# Designing a minibinder against a Clp R domain-containing protein

A phenylalanine sits on a loop rich in arginine and lysine, close to helices that display both hydrocarbon and charge. This is the binding site on our target, a Clp R domain-containing protein from Candidatus Melainabacteria bacterium. All structures and binding effects described here are inferred by computation, and none has been observed experimentally.

Target sequence: MSQGIQPKMSRRKFSNNLVTMRELSNTLEDQSRVTYVRYGTEHMLISMSELPKSAAAALLQEEGFSSEKALVELETVKGKLNPNKPNPPDSAWGPTAYELLRAAEALAGRYESDCVDDVHLLLAIVQNPKSGAHQLLKKLKINIPKLETALVKRLSEKAD

Starting binder, 76 residues: SDEDLSEEELLSKEIQSLLMQVQLLVFEYKKNPDDEIKEEILEKIVVIVEKLGKMKPSKEVRDIKRKVEEALRIIQ

A model of the two together, with the target as the first chain:
Amino acid sequence: MSQGIQPKMSRRKFSNNLVTMRELSNTLEDQSRVTYVRYGTEHMLISMSELPKSAAAALLQEEGFSSEKALVELETVKGKLNPNKPNPPDSAWGPTAYELLRAAEALAGRYESDCVDDVHLLLAIVQNPKSGAHQLLKKLKINIPKLETALVKRLSEKAD
Amino acid sequence: SDEDLSEEELLSKEIQSLLMQVQLLVFEYKKNPDDEIKEEILEKIVVIVEKLGKMKPSKEVRDIKRKVEEALRIIQ
């Protein structure tokens, strides 16, 4: 089935869910009290958890992820509102966020998926313990091994 | 995609997906300036610009144009 398929990671579309995730992160700008200049992987995770009709959001919610609790945690740990320095425009992801998107592309290629989707990005987060998003999952006491197992199972079942 | 999105909503999603690909390629280009990466960015920008021409003027269109201009500046 995958025989003859060349990895064309830069040519896989980002799913409508990932586009929507990016759009939702802009509304976090209006509600965020973050002091740093760029949106981090934590905003990526929180936006993903609020996606409608999303396997990644559903899995996060099943494991007890609460976007409200995550926002409180992010604000108390990462920053305070700086009214004199507004957050950058909606395209200002930090380097780690782009690294996770690249990892999600690689996972979509590995699982021979039609597009880069929310489940690939969530798996990339789970597999990258250095990211702030991964650390946020830990702070919220999410069962990361169980989440990883569920994500791998879902992606393996669609690889046919 | 499988929702009843309007024609303009579908076009917006297509443009945003392409723009995400461009931004990721620009990130890669900064780490490894490679002519093949630059060519792929340019090809996708051509498609973005063509699709933008089908949209009504709006803040969204202006924001996308600004991001395209930034990408072009970086890969010069």

The binder's first helix lies across the site. Its S17, M20 and Q21 meet the target phenylalanine, F14, while its L24 and F27 rest against the target helix bearing Y98 and R102. Each variant is made from the best design so far, called the reference, and compared with it. Mutations are always in the binder.

1. Does the K67→A variant gain or lose affinity compared with the starting design? It is predicted to gain affinity. K67, on the third helix, lies against target D90 and S91, whereas alanine makes no lasting contact. No new interaction explains the gain, though a long, flexible lysine may cost more to hold there than it returns. This variant becomes the reference.

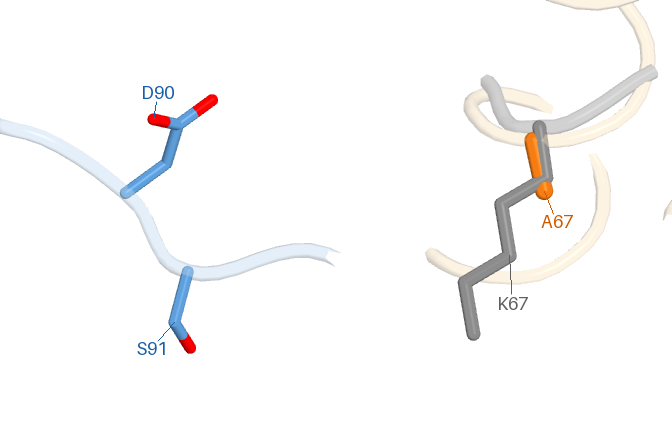
K67→A near target D90 and S91, with the old side chain gray, the new one orange and target residues blue. These views use one predicted model apiece and draw its polar contacts as dashes; a bond that most other predictions lack is treated as absent in the text.

2. Is the variant with K31→E and K44→Y a stronger or weaker binder than the reference? Stronger, by prediction. On the first helix, K31 puts a positive charge near target R102, and glutamate turns that repulsion into a salt bridge. On the second, K44 has no stable partner, but tyrosine lies against target M9 and R11 and hydrogen-bonds to the R11 backbone. Binder E40 loses its salt bridge to that arginine. Either mutation could account for the gain, and both are carried forward.

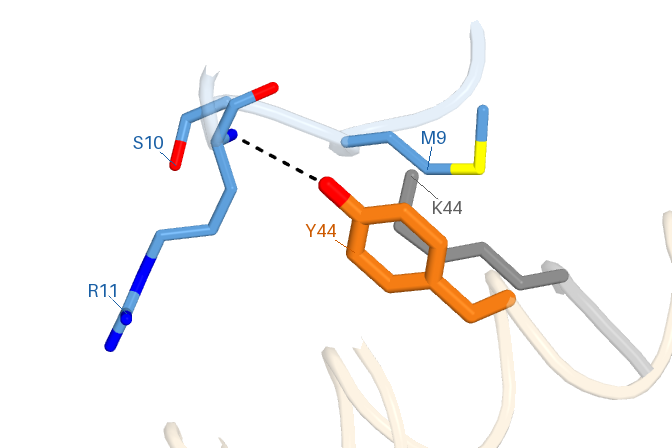
K44→Y beside target M9, S10 and R11.

3. Claim: the Q21→N variant binds better than the reference. Agree or disagree? Agree, the modelled binding is better. Both amides hydrogen-bond to the backbone of target R12 and touch F14, so the contacts alone do not explain it. Asparagine is one methylene shorter and may make the same bond with less freedom to give up. N21 joins the reference.

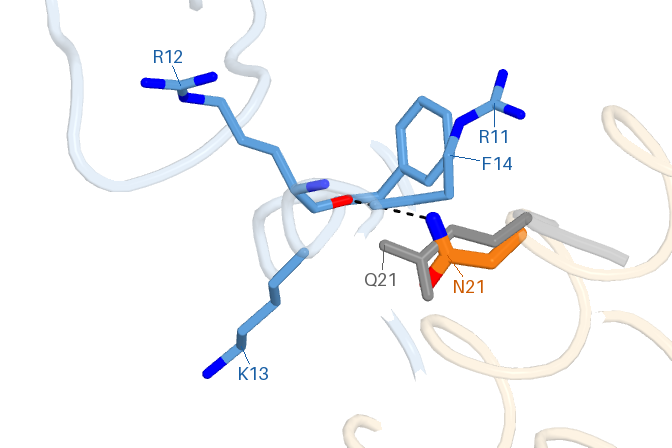
Q21→N against the target loop from R11 to F14.

4. Is L24→F favourable or unfavourable for binding? It is computed to be strongly unfavourable. L24, on the first helix, nestles among target Y98, L101 and R102. Phenylalanine keeps the last two but trades Y98 for F14, and contacts shift elsewhere: binder E28 and E40 gain salt bridges while binder K13 leaves target V19. The rigid ring probably takes too much room for the helix to sit as before. The leucine stays.

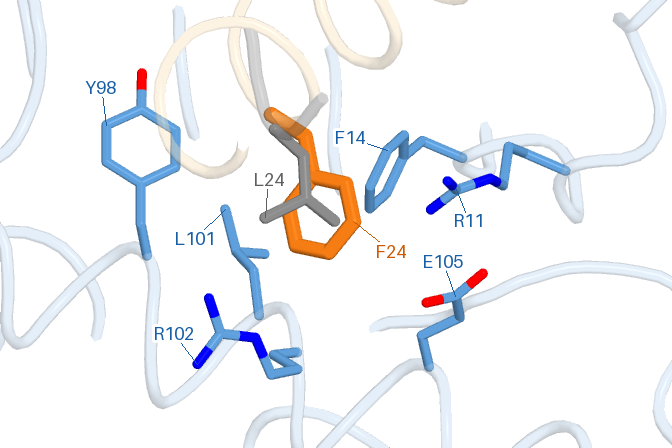
L24→F among target F14, Y98, L101 and R102.

5. Does the Y44→T variant bind the target more tightly than the reference? No, binding is predicted to be weaker. Threonine only grazes target M9 and loses the tyrosine's contact and hydrogen bond with R11. Binder N21 and E40 also lose their bonds to the backbone of target R12 and S10. This suggests that the long tyrosine steadies the loop for its neighbours, so it is retained.

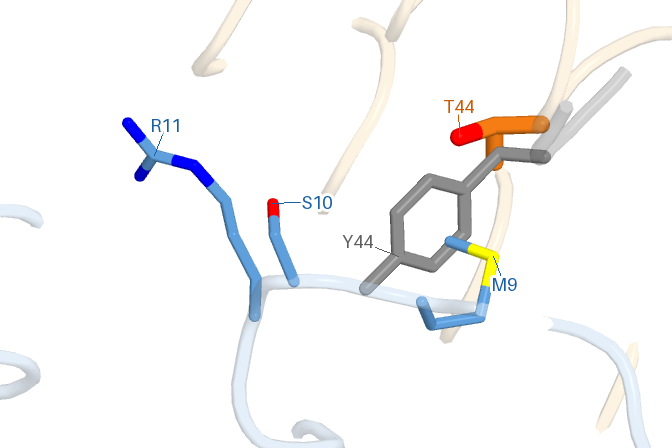
Y44→T next to target M9, S10 and R11.

6. Does the Y44→W variant gain or lose affinity? It is expected to lose affinity. Tryptophan still covers target M9, but the interactions with R11 disappear, as does the bond from binder E40 to the target S10 backbone. A large aromatic ring is apparently not enough. Taken with threonine, the result points to tyrosine's combination of reach and a well-placed hydroxyl. The reference is unchanged.

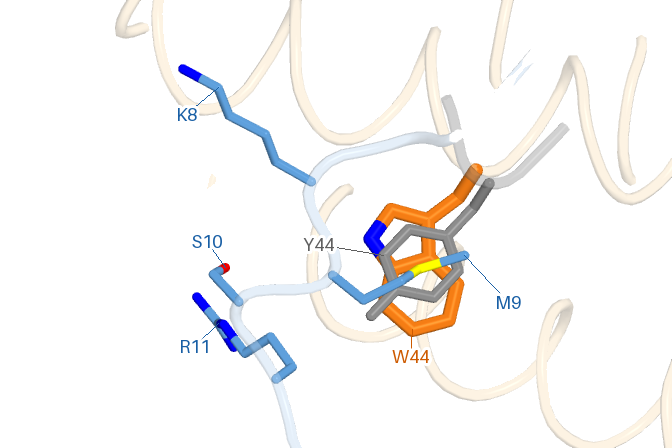
Y44→W alongside target residues K8 to R11.

7. Is the E43→D variant a stronger or weaker binder? Neither, it is modelled as about on par with the reference. E43, on the second helix, touches target K8. Aspartate keeps that contact, adds P7 and hydrogen-bonds to the K8 backbone. The additions bring no evident benefit, perhaps because ordering a loop so near the end of a chain has its own cost. The mutation is not adopted.

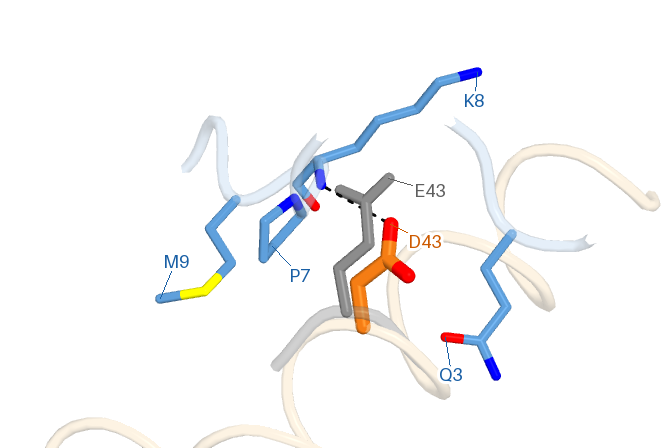
E43→D near target P7, K8 and M9.

8. Claim: the G53→K variant is a better binder. Agree or disagree? Disagree, the two are predicted to be about equal. Neither glycine nor lysine at this second-helix position engages the target consistently. Lysine generally suits a helix better than glycine, but any such advantage does not show here. G53 remains.

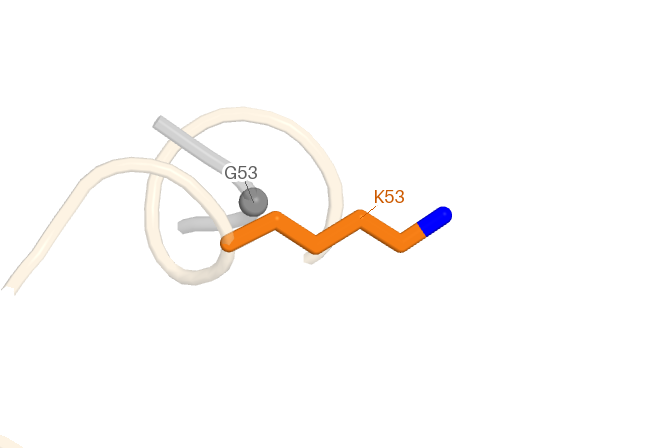
G53→K, with no target residue close enough to be drawn.

9. Is L24→R favourable or unfavourable? Highly unfavourable, according to the prediction. Arginine touches target L101 and R102 and forms a salt bridge with E105, but it gives up Y98 and brings its charge close to target R11 and R102. Repulsion probably outweighs the new bridge. As with phenylalanine, a larger residue at this position also fails to keep the Y98 contact. The variant is set aside.

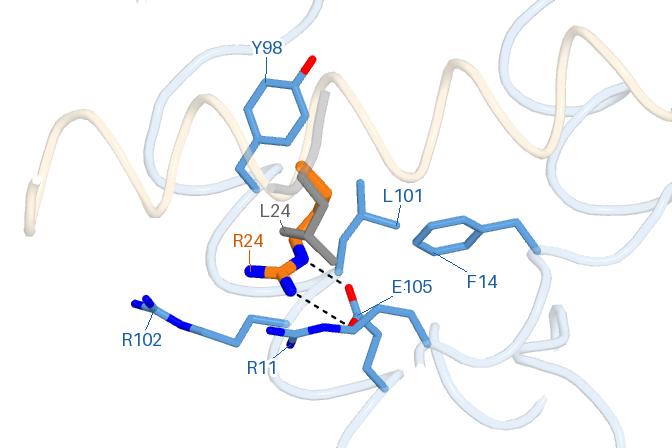
L24→R amid target R11, Y98, L101, R102 and E105.

10. Does the F27→L variant bind more tightly? No, the computed binding is weaker. F27, on the first helix, spreads over target P95, Y98 and E99. Leucine keeps Y98 and reaches R102 but leaves the other two, and binder M20 slips away from target L18 and V19. A broad, flat ring seems to cover this helical surface better than a branched chain. Phenylalanine is kept.

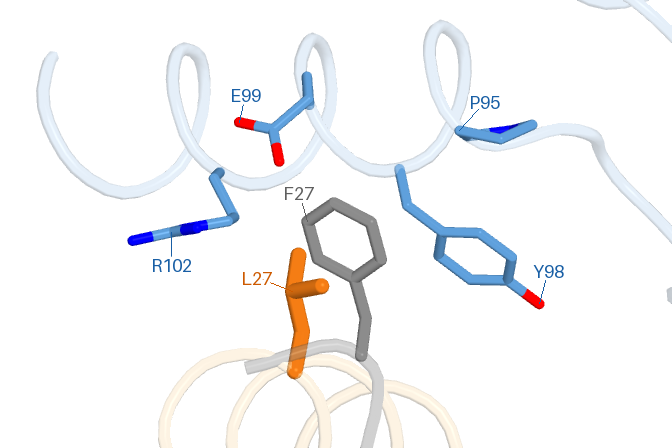
F27→L facing target P95, Y98, E99 and R102.

11. Does the variant with L25→Y and E43→Y gain or lose affinity? It loses affinity in the model. Y25, on the first helix, touches target R11 just as leucine does, and Y43 extends from target K8 to P7 and M9. However, binder E40 loses its hydrogen bonds to target S10, and binder Y44 no longer lies against R11. The added bulk may displace the loop, though the blame cannot be assigned to either ring. Neither is kept.

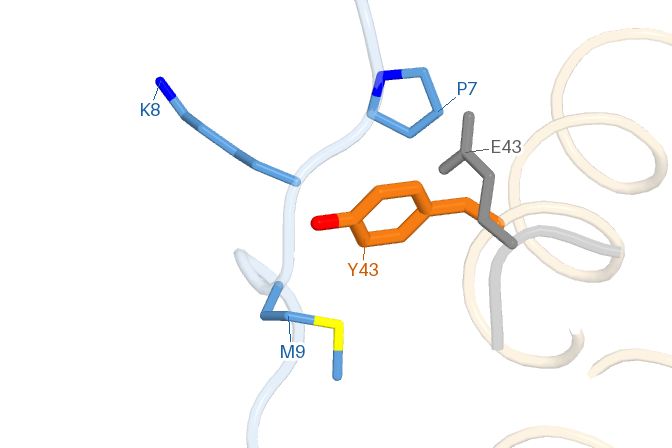
E43→Y beside target P7, K8 and M9.

12. Is the F27→V variant a stronger or weaker binder? It is predicted to be weaker. Valine reaches only target Y98, leaving P95 and E99 uncovered, and it is also a poorer helix former. Both aliphatic replacements give up the same part of the surface, which supports the idea that the ring's breadth matters. F27 stays in the reference.

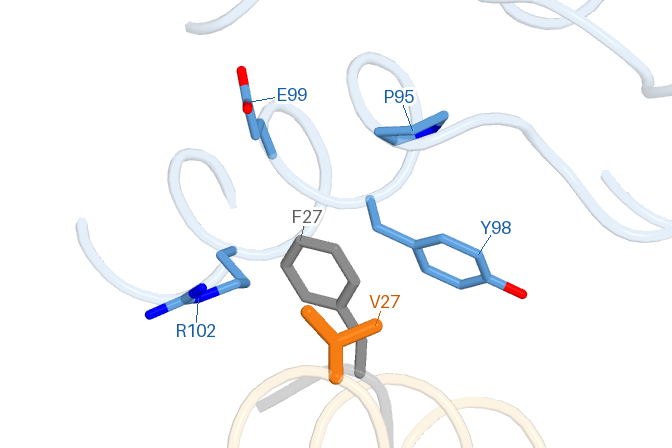
F27→V opposite target P95, Y98 and E99.

13. Claim: the variant with D2→Q and M20→W binds better. Agree or disagree? Disagree, it is expected to bind worse. In the binder's opening loop, glutamine loses the hydrogen bond from D2 to target N16. M20 fits among target F14, L18, V19 and R22, while tryptophan drops V19 and reaches M21 and L101. The rigid ring may fit less well than a pliable methionine, but the paired mutations leave the cause uncertain. Both are discarded.

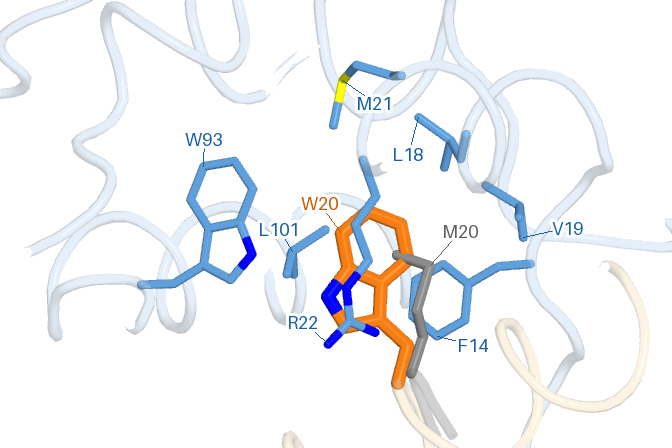
M20→W among target F14, L18, V19, M21, R22 and L101.

14. Is L5→Y favourable or unfavourable? Neither, it looks neutral in the prediction. L5, also in the opening loop, just brushes target N16, and tyrosine makes fuller contact with it. Covering a polar residue at the edge of the site probably earns little, especially from a flexible part of the binder. The reference keeps L5.

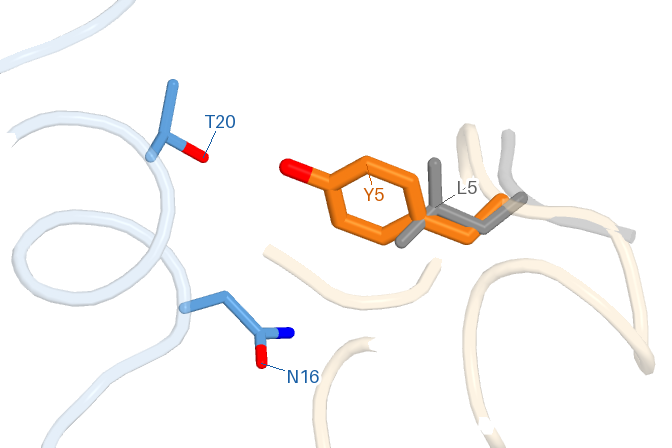
L5→Y near target N16 and T20.

15. Does the variant with N21→D and E43→I bind more tightly? No, binding is predicted to be far weaker. Aspartate still touches target F14, but it loses the hydrogen bond to the R12 backbone and sits near the like charge of E105. Unlike asparagine, it has no amide hydrogen to donate. Isoleucine moves from target K8 to I5, Q6 and P7, and binder E40 lets go of target S10. Either mutation could be responsible, and neither is carried forward.

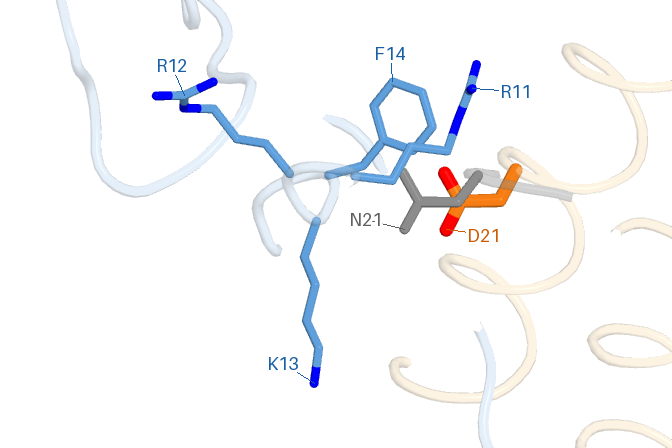
N21→D beside target R11, R12, K13 and F14.

16. Does the variant with N21→E and K54→G gain or lose affinity? The computed affinity falls. Glutamate forms salt bridges with target R11 and R102, yet it too loses the R12 backbone bond and approaches E105. Both acids thus seem poor substitutes for an amide. Position 54 has no lasting target contact before or after, but glycine could loosen the second helix, so the loss cannot be pinned on E21. The reference stands.

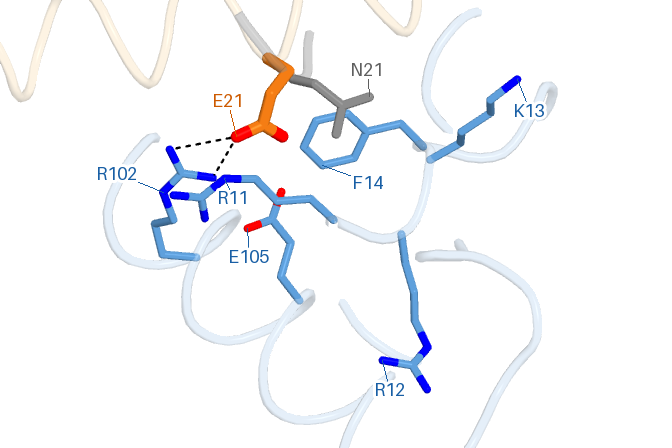
N21→E near target R11, R12, F14, R102 and E105.

17. Is the M20→V variant a stronger or weaker binder? Weaker, as modelled. Valine retains target F14 but falls short of L18, V19 and R22. Methionine's long, unbranched chain appears to fill this largely hydrophobic hollow in a way that neither valine nor the earlier tryptophan reproduces. M20 is retained.

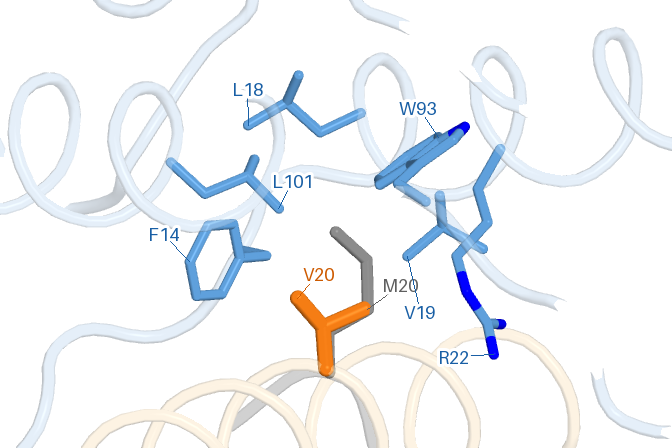
M20→V facing target F14, L18, V19 and R22.

18. Claim: the D2→R variant is a better binder. Agree or disagree? Disagree, the prediction has it about equal. Arginine gives up the hydrogen bond to target N16 and finds no other steady partner, so that bond seems dispensable. This hints that tryptophan caused the loss in variant 13, although D2→Q is never tested alone. D2 remains.

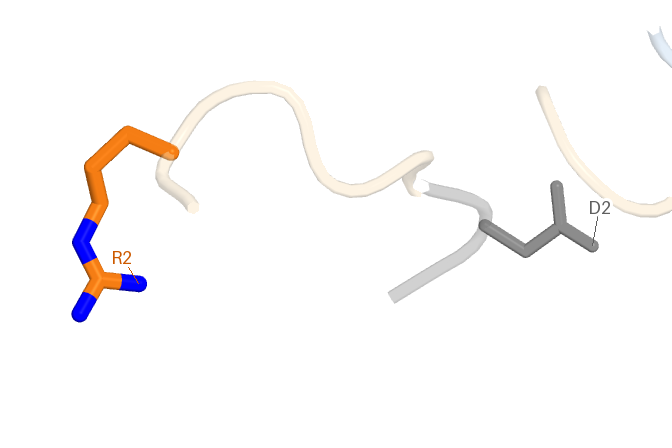
D2→R, with the old binder laid onto the new pose and no target residue close enough to be drawn.

19. Is L24→Q favourable or unfavourable? Neither, it is computed to be roughly neutral. Glutamine gives up leucine's packing against target Y98, L101 and R102 but hydrogen-bonds to the Y98 backbone, which may compensate. The position therefore need not be hydrophobic. Leucine and glutamine are both uncharged, moderate in size and engaged with Y98, a combination that phenylalanine and arginine lack. L24 is kept.

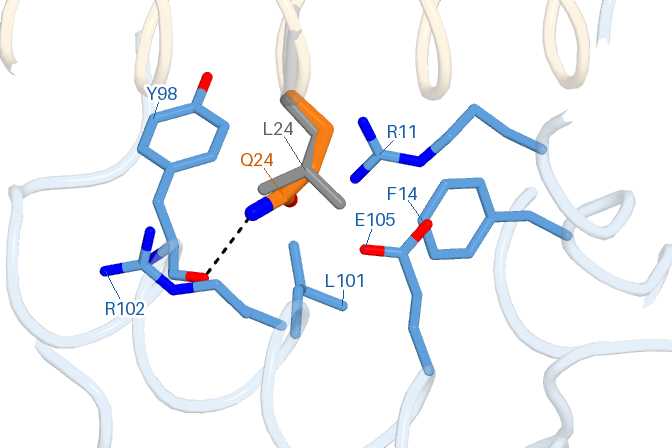
L24→Q among target Y98, L101 and R102.

The best design overall is variant 3, which carries Q21→N, K31→E, K44→Y and K67→A. It is predicted to bind far better than the starting design, and its interface is modelled with confidence.

Final binder: SDEDLSEEELLSKEIQSLLMNVQLLVFEYKENPDDEIKEEILEYIVVIVEKLGKMKPSKEVRDIKRAVEEALRIIQ

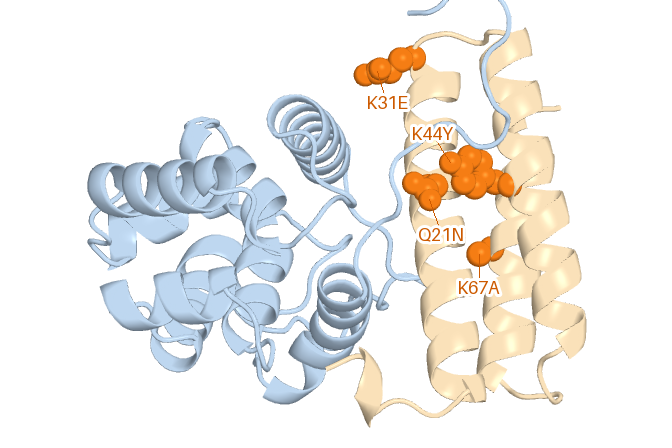
The final complex, with the target pale blue, the binder pale orange and side chains that differ from the start as orange spheres.

The predictions favor a binder whose first helix fits the target closely: a long, flexible methionine at 20 among target F14, L18, V19 and R22, a medium-sized uncharged residue at 24 beside target Y98, and an aromatic ring at 27 across target P95, Y98 and E99. They also favor holding the target's loop by its backbone, with a short amide at binder position 21 bonding to R12 and tyrosine at 44 bonding to R11, supported by binder E40 at target S10. Glutamate at 31 complements target R102, though its separate contribution is untested, and alanine is preferred to lysine at 67.

The same predictions argue against a bulky ring or positive charge at 24, smaller aliphatic residues at 20 or 27, and threonine or tryptophan at 44. With less certainty, since these come from paired mutations, they discourage acids at 21, tryptophan at 20 and hydrophobic bulk around 25 and 43. The mutations tried at 2, 5 and 53 make little difference on their own. For this target, an added contact or salt bridge is not expected to help if it costs the core its fit or the loop its backbone hydrogen bonds.